An antibody Fv against a bacterial methyltransferase

The only tryptophan in this bacterial methyltransferase sequence sits between a loop rich in aspartate and a helix bearing exposed leucines. That surface is the site for an antibody Fv. The structures and binding outcomes described here are all predictions, with no experimental measurement behind them.

Target: MSSRARIYDAVRGIPRGRVSTYGRVAASVGMPGHARQVGYALAALDGDSDVPWHRVVNARGEVSARSGDRTAEGLQRALLESEGVRFDARGRIDLERYLAS

Starting Fv: VH: QVQLVQSGAEVKKPGASVKVSCKASGYTFNKYLIHWVRQAPGQRLEWMGDILPNGVVYGYNQKFKGRVTITRDTSASTAYMELSSLRSEDTAVYYCARYSPFRIGSWGQGTLVTVSS VL: DIVMTQSPLSLPVTPGEPASISCRSRQSLLTSDGGSLLAWYLQKPGQSPQLLIYKGSNRDSGVPDRFSGSGSGTDFTLKISRVEAEDVGVYYCFQTYQPPNTFGGGTKLEIK

Here is the predicted structure of the unmutated complex.
């Protein structure tokens, strides 16, 4: 199973209304320190993929900060809010509350 | 299969409004953003605006300020673009397209709107 | 608005030969992950646009490997290693770095 396939499986395991971080996903698939590779894998998803890429945020609890893509940021936030995830005034998610175990 | 099926061609007079529909199938409609793009005869593609899954318009092209309204109806899996105060230069094919992160890969068939006096 | 400039405007090509299309943005499209928010589309005659390349160099699913995107920041190139008759149409670059999202002026690829 490729590292990309392992990353996608790990991300599928993030429950609705919860999040993980790029670094935690990387560590969970035996790639500690390779958060960037998680970002690349998620960017390569097919447009009709069911992988819940929107549930992966940066270590500060921010959406799409790694890409700088404002459209992706807006979409990711909207999807997370629809799942009950709240953002503070700085656009950050309280990871203590929402981080998946 | 992702499909975006748009409403049929329309002929309008200057000053009228047009509302183009874009019905989605083959994917979870609430998961993806919809873009609207037009193309006048012989001209480049021109982005008009987009709408988030929660119904918030993320952006409009200022060229259309005050004339374009983009909406969506989740229960019907349909997005809409309404352009008011039509002018002859609004004659174009209007497309909807689905955004997934980093790409717009699925396009409707286009809707020709002709504005003639 | 980020102005996107394509060259050439028209590109007649003999089948089997390579083609190269340039796109230049007035501002950098580079993101923090090292990619660029630049896509390439082909619009075949009478059809809706179809995606070829996203984020500067990623081929969309099902796009033949004779298509490749390169460049970063402000200067981008679409290459077709061996042009086929089915490649005829207008090619557009498109940026989603900053609203309003903008297309290049297009490059019409023709068989000569």
């Amino acid at each position: 199973m490729s590292s990309r396939a392992r990353i996608y499986d790990a991300v599928r395991g993030i429950p609705r209304g919860r999040v993980s971080t790029y670094g935690r996903v990387a560590a969970s698939v035996g790639m500690p320190g390779h958060a960037r590779q998680v970002g690349y894998a998620l960017a390569a998803l097919d447009g009709d993929s069911d992988v819940p890429w929107h549930r992966v945020v940066n270590a500060r609890g921010e959406v799409s900060a790694r890409s700088g893509d404002r459209t992706a940021e807006g979409l990711q936030r909207a999807l997370l809010e629809s799942e009950g995830v709240r953002f503070d005034a700085r656009g950050r998610i309280d990871l203590e509350r929402y981080l998946a175990s | 299969q992702v499909q975006l099926v748009q409403s049929g061609a329309e002929v309008k007079k200057p000053g009228a409004s047009v509302k183009v529909s874009c019905k989605a199938s083959g994917y979870t409609f609430n998961k993806y953003l919809i873009h609207w793009v037009r193309q006048a005869p012989g001209q480049r593609l021109e982005w008009m605006g987009d709408i988030l899954p929660n119904g918030v318009v993320y952006g409009y092209n200022q060229k259309f300020k005050g004339r374009v309204t983009i909406t969506r109806d989740t229960s019907a899996s349909t997005a809409y673009m309404e352009l008011s105060s039509l002018r002859s230069e609004d004659t174009a094919v209007y497309y909807c397209a689905r955004y997934s992160p980093f790409r717009i890969g699925s396009w409707g068939q286009g809707t020709l709107v002709t504005v003639s006096s | 608005d980020i102005v996107m400039t394509q060259s050439p405007l028209s590109l007649p090509v003999t089948p089997g030969e390579p083609a190269s299309i340039s796109c230049r943005s007035r501002q950098s499209l580079l993101t923090s992950d090292g990619g660029s928010l630049l896509a390439w589309y082909l619009q075949k005659p009478g059809q809706s646009p179809q995606l070829l390349i996203y984020k500067g160099s990623n081929r969309d699913s099902g796009v033949p490997d004779r298509f490749s995107g390169s460049g970063s920041g402000t200067d981008f190139t679409l290459k077709i290693s061996r042009v086929e008759a089915e490649d005829v149409g207008v090619y557009y670059c498109f940026q989603t770095y900053q609203p309003p999202n903008t297309f290049g002026g297009g490059t019409k690829l023709e068989i000569k």

Numbering runs sequentially along each chain rather than following an antibody scheme. Binder residues are marked VH or VL, and unmarked residues belong to the target. Each mutant is compared with the parent, the best design so far, and only a predicted gain is carried forward.

The first mutant changes R to Q at position 98 and Y to S at position 99 of VH, in CDR-H3. The arginine hydrogen-bonds to the G47 backbone, while the tyrosine bonds to D69 and lies against T71, A72 and L75. The result is a predicted loss. Glutamine finds no steady partner and serine only grazes L75, so either substitution could be responsible.

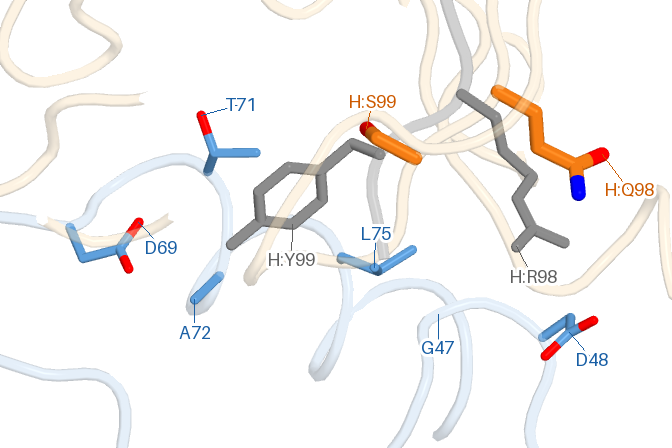
VH R to Q at position 98 and Y to S at position 99 near G47, D69 and L75, with old side chains gray, new ones orange and target residues blue. In every panel, a dashed line is a polar contact in that particular model; the description keeps to bonds found in a majority of the models.

Next, K to R at VH position 31 (CDR-H1) accompanies Y to R at VL position 97 (CDR-L3). The lysine brushes D50, L75 and L79, and the tyrosine brushes R70. This mutant is expected to be a stronger binder and becomes the parent. VH R31 remains loosely engaged, but VL R97 hydrogen-bonds to the G68 backbone. That bond may help, though the pair cannot be separated.

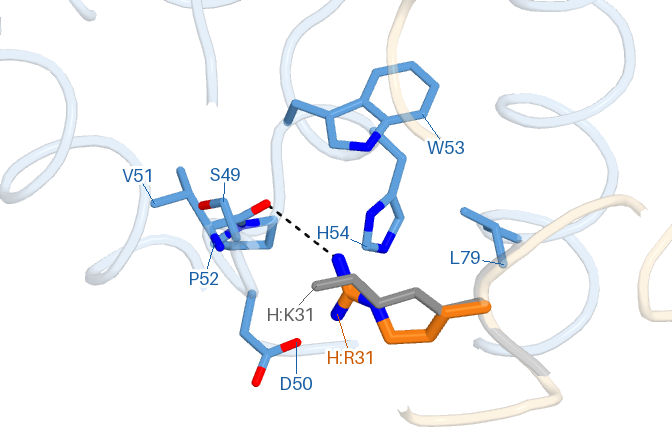
VH K to R at position 31, near D50, H54 and L79.

In VH, P to Q at position 53 (CDR-H2) comes with Y to Q at position 99. Both old residues rest on L75, and the tyrosine also on T71. A large predicted loss follows. No reliable bound arrangement emerges, so blaming lost hydrophobic packing is only an inference.

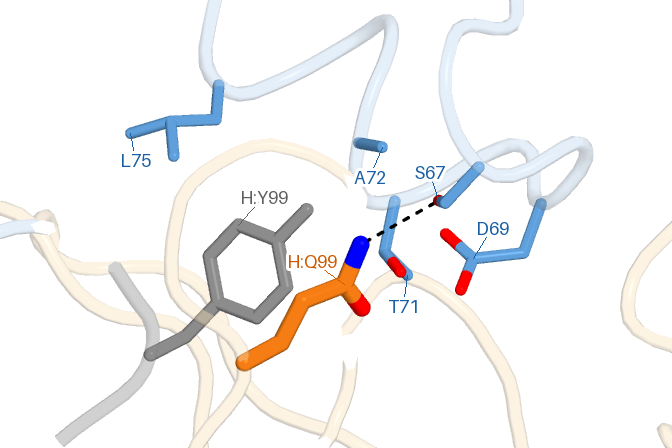
VH Y to Q at position 99, near T71, A72 and L75.

Another VH pair is Y to L at position 32 (CDR-H1) and S to G at position 100 (CDR-H3). The tyrosine skims G47, D48, S49 and L75, and the serine bonds to the G47 backbone. Predicted binding is about unchanged. Neither new residue makes much contact, and packing gained elsewhere on L75 and L79 may offset that lost on L42, W53 and A72.

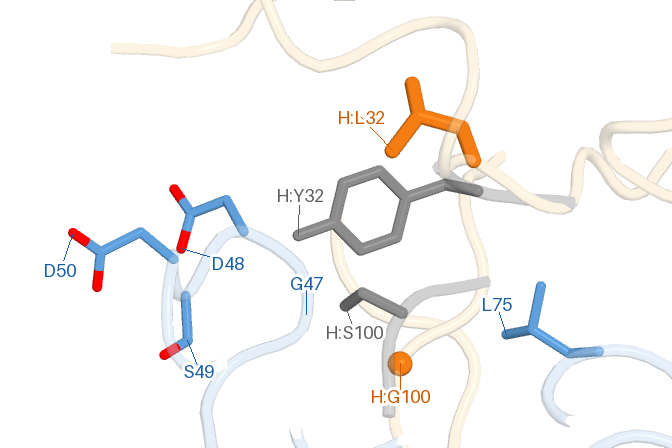
VH Y to L at position 32 and S to G at position 100, near G47, S49 and L75.

In CDR-L3, N to Y at VL position 101 replaces a residue with no steady target contact. This brings a predicted gain and is kept. The tyrosine hydrogen-bonds to R70 and T71, probably because its ring carries a hydroxyl across a gap that asparagine cannot span.

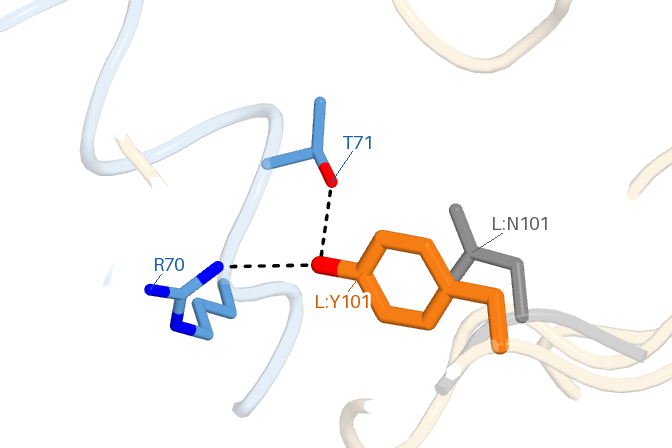
VL N to Y at position 101, near R70 and T71.

The next mutant combines L to T at VH position 52 (CDR-H2) with S to H at VL position 32 (CDR-L1). The leucine covers G74, and the serine bonds to the backbone of R66 and S67. It is expected to be a weaker binder. Histidine bonds to R36 and R66, but threonine scarcely reaches G74, and VH Y58 loses packing on R70. Poorer coverage of the helix may outweigh the new contacts.

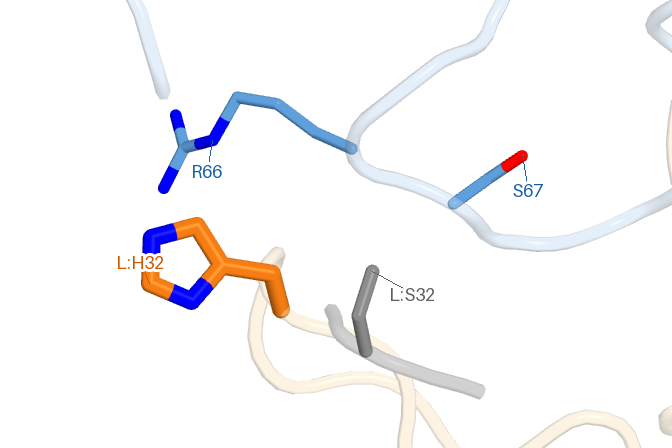
VL S to H at position 32, near R66 and S67.

N to Q at VH position 54 (CDR-H2) is paired with P to V at VL position 99 (CDR-L3). The asparagine grazes A78 and the proline leans on R70. Predicted binding holds level. Valine preserves the R70 contact, while glutamine packs against A78 and bonds to its backbone without evident benefit.

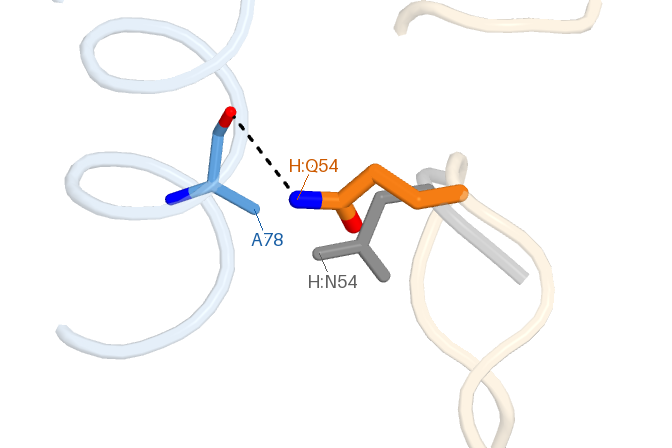
VH N to Q at position 54, near A78.

S to N at VL position 32 alters the serine bonded to the R66 and S67 backbone. The mutant is expected to bind about as well as the parent. Asparagine only brushes S67, suggesting that those bonds contribute little.

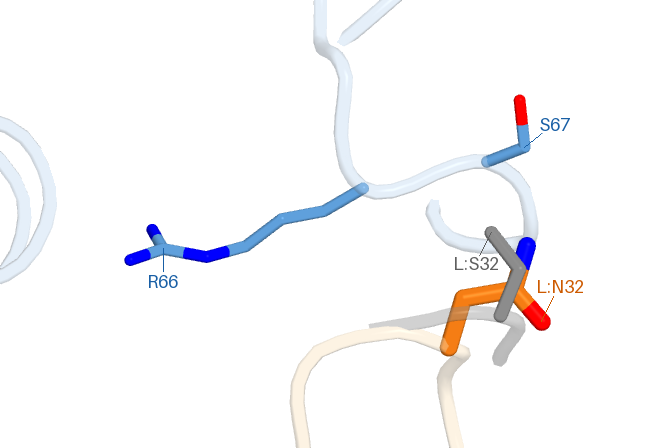
VL S to N at position 32, near R66 and S67.

S to R at VH position 100 replaces a serine that now lightly touches G47. The predicted loss is large. Arginine presses on G47 and bonds to the L45 backbone, but VH R103 loses its own bond there and VH P101 leaves W53. The long side chain probably disturbs how CDR-H3 sits.

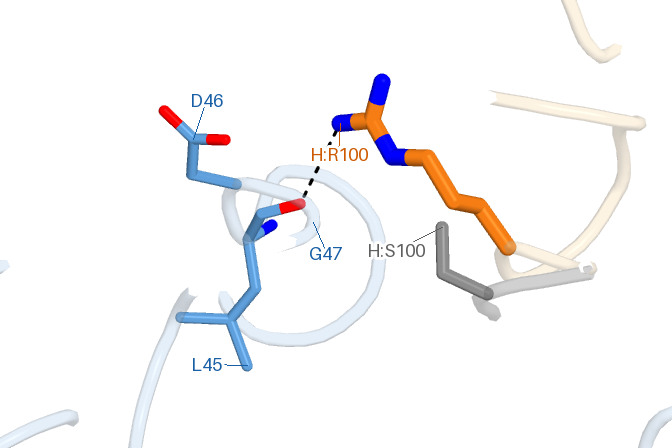
VH S to R at position 100, near L45, D46 and G47.

Y to D at VH position 99 comes with S to T at VL position 32. The tyrosine lies across T71, A72 and L75, and the serine bonds to R66 and S67. This mutant is expected to be a much weaker binder. Threonine retains the S67 backbone bond, whereas aspartate hardly reaches T71. Trading a ring for a negative charge near D69 is the likelier cause, though it is not isolated here.

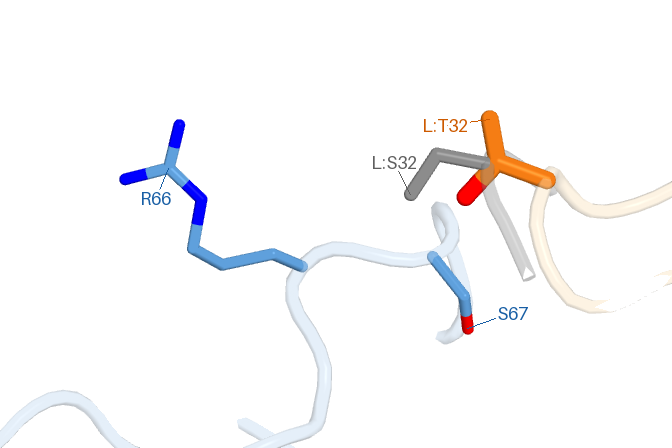
VL S to T at position 32, near R66 and S67.

In VH, R to Y at position 31 joins P to T at position 101 (CDR-H3). The arginine now bonds to the backbone of S49 and V51, and the proline rests on W53. Together they give a predicted gain, and both enter the parent. Tyrosine settles against L79, as does VH P53, while threonine contacts L45 and bonds to its backbone. Either the leucine coverage or the new bond could contribute.

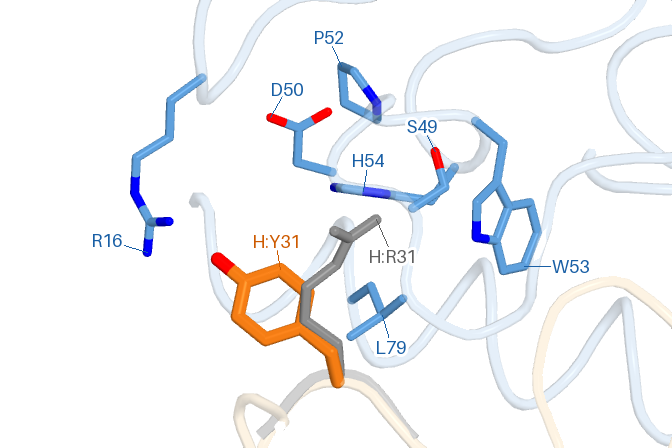
VH R to Y at position 31, near S49, W53 and L79.

P to N at VH position 53 exchanges the proline lying against L75 and L79. The outcome is a large predicted loss. Asparagine makes no lasting contact. A polar amide probably suits these leucines poorly, and proline may also hold CDR-H2 in shape.

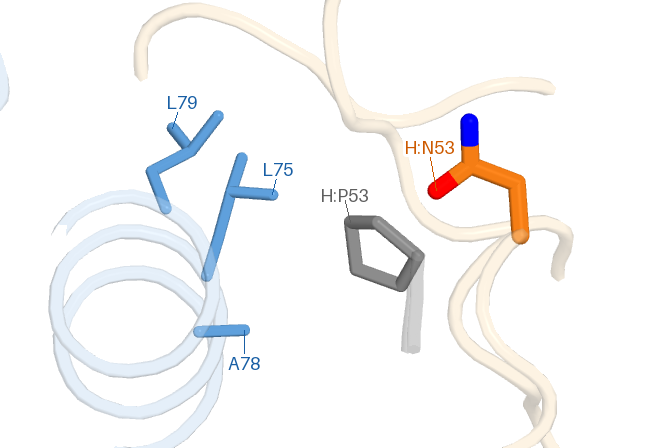
VH P to N at position 53, near L75, A78 and L79.

The next pair is G to D at VH position 59 (CDR-H2) and L to V at VL position 37 (CDR-L1). The glycine skims R70 and the leucine sits against D69. Little changes in predicted binding. Aspartate forms a salt bridge with R70, and valine contacts G68 and D69. Backbone hydrogen bonds lost elsewhere may cancel any benefit.

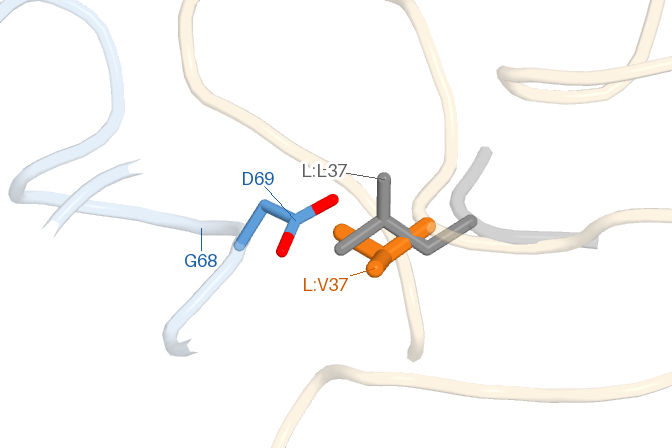
VL L to V at position 37, near G68 and D69.

Y to S at VH position 99 now appears alone, replacing the ring that covers T71, A72 and L75. A much weaker binder is expected. Serine has no steady contact, and other CDR-H3 residues lose their hold on L45. This isolates the tyrosine's importance, which probably lies in both covering the helix and supporting its own loop.

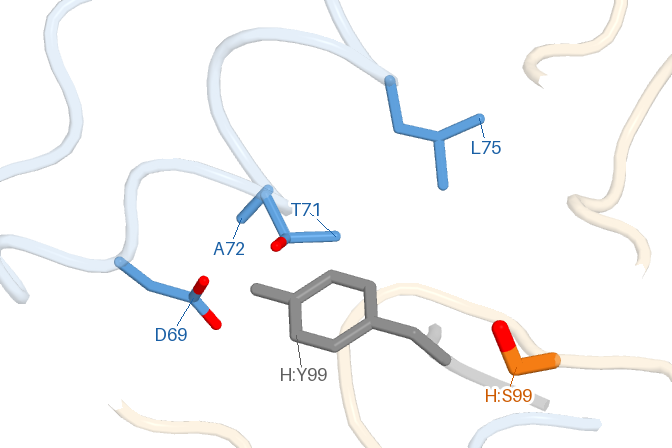
VH Y to S at position 99, near T71, A72 and L75.

In CDR-H2, Y to Q at VH position 58 replaces a tyrosine that hydrogen-bonds to R70 and lies against R70 and G74. The prediction is essentially neutral. Glutamine only grazes R70, T71 and G74. The contacts do not explain why so well connected a residue can be spared.

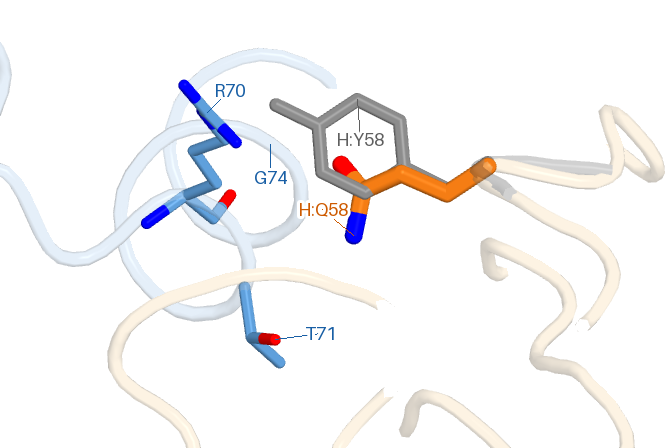
VH Y to Q at position 58, near R70, T71 and G74.

S to G at VH position 100, by itself this time, replaces a serine in light contact with G47, W53 and L75. It yields a predicted gain and is carried forward. Glycine merely brushes L75, but VH F102 now reaches L42, so a smaller, more flexible residue may let the loop settle. The earlier neutral result involved a different parent and an accompanying substitution, either of which could mask the benefit.

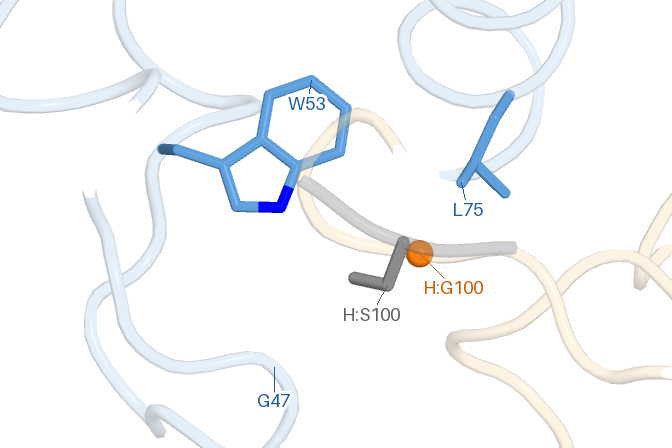
VH S to G at position 100, near G47, W53 and L75.

G to I at VH position 100 then replaces that glycine, with its faint L75 contact. This mutant is expected to be a far weaker binder. Isoleucine meets G47, while VH R98 loses a salt bridge to D48 and VH F102 leaves L42. As with arginine, bulk here seems to displace the neighbours.

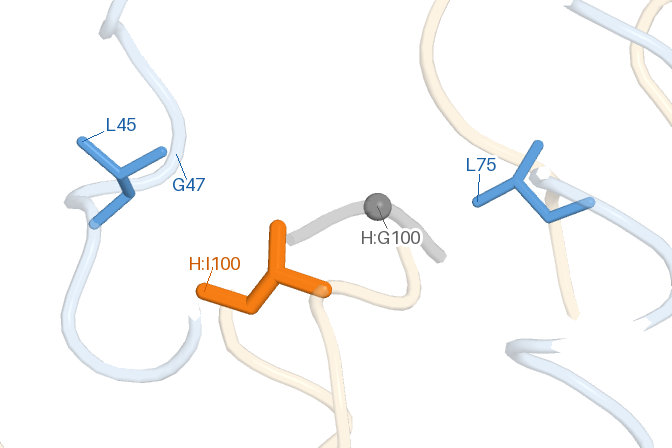
VH G to I at position 100, near L45, G47 and L75.

T to I at VH position 101 is combined with R to Y at VL position 97. The threonine loosely touches A43, L45, D46, G47 and W53, and the arginine bonds to the G68 backbone. Neither a gain nor a loss is predicted. Isoleucine nestles against L45, G47, S49 and W53, while tyrosine gives up the G68 bond, so opposing effects may balance.

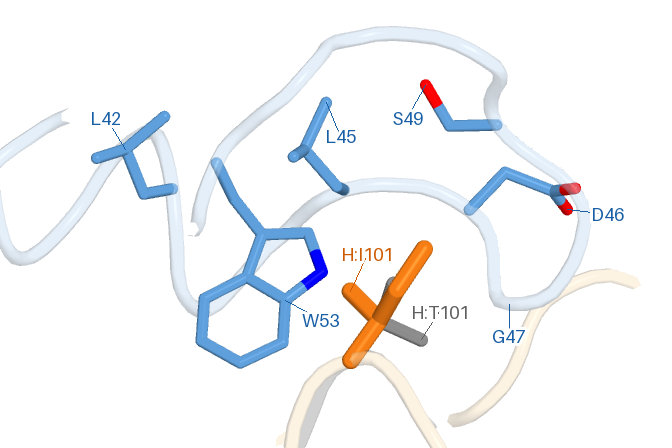
VH T to I at position 101, near L45, G47, S49 and W53.

The best design overall carries K to Y at position 31, S to G at position 100 and P to T at position 101 in VH, with Y to R at position 97 and N to Y at position 101 in VL. It is expected to be a much stronger binder than the starting Fv, and its interface is modelled with confidence.

Final Fv: VH: QVQLVQSGAEVKKPGASVKVSCKASGYTFNYYLIHWVRQAPGQRLEWMGDILPNGVVYGYNQKFKGRVTITRDTSASTAYMELSSLRSEDTAVYYCARYGTFRIGSWGQGTLVTVSS VL: DIVMTQSPLSLPVTPGEPASISCRSRQSLLTSDGGSLLAWYLQKPGQSPQLLIYKGSNRDSGVPDRFSGSGSGTDFTLKISRVEAEDVGVYYCFQTRQPPYTFGGGTKLEIK

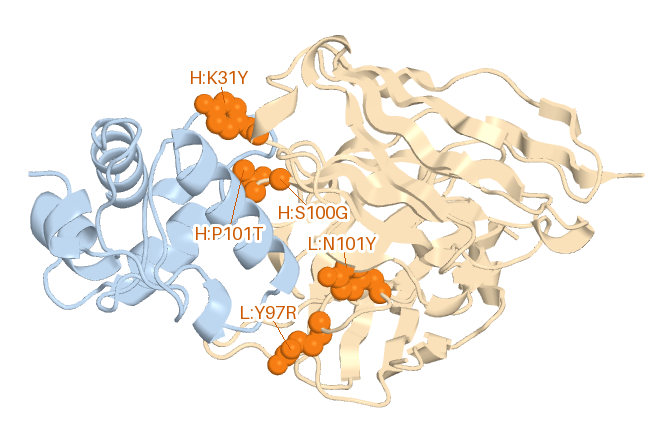
The final complex, with the target pale blue, the binder pale orange and side chains that differ from the start as orange spheres.

Against this target, the predictions favor hydrophobic cover for the helix from T71 to L79, supplied chiefly by the aromatic ring of VH Y99 and the compact ring of VH P53, probably helped by VH L52 and VH Y31. They favor glycine at VH position 100, with VH F102 against L42 and W53 and the CDR-H3 arginines bonding to the loop from L45 to D48. At VL position 101, they favor a tyrosine, which is long enough to hydrogen-bond to R70 and T71. They disfavor bulk at VH position 100 and polar replacements for the rings at VH positions 53 and 99. Extra polar contacts from VH positions 54 and 59 bring no predicted gain in the pairs tried, so the central packing deserves priority over adding bonds around it.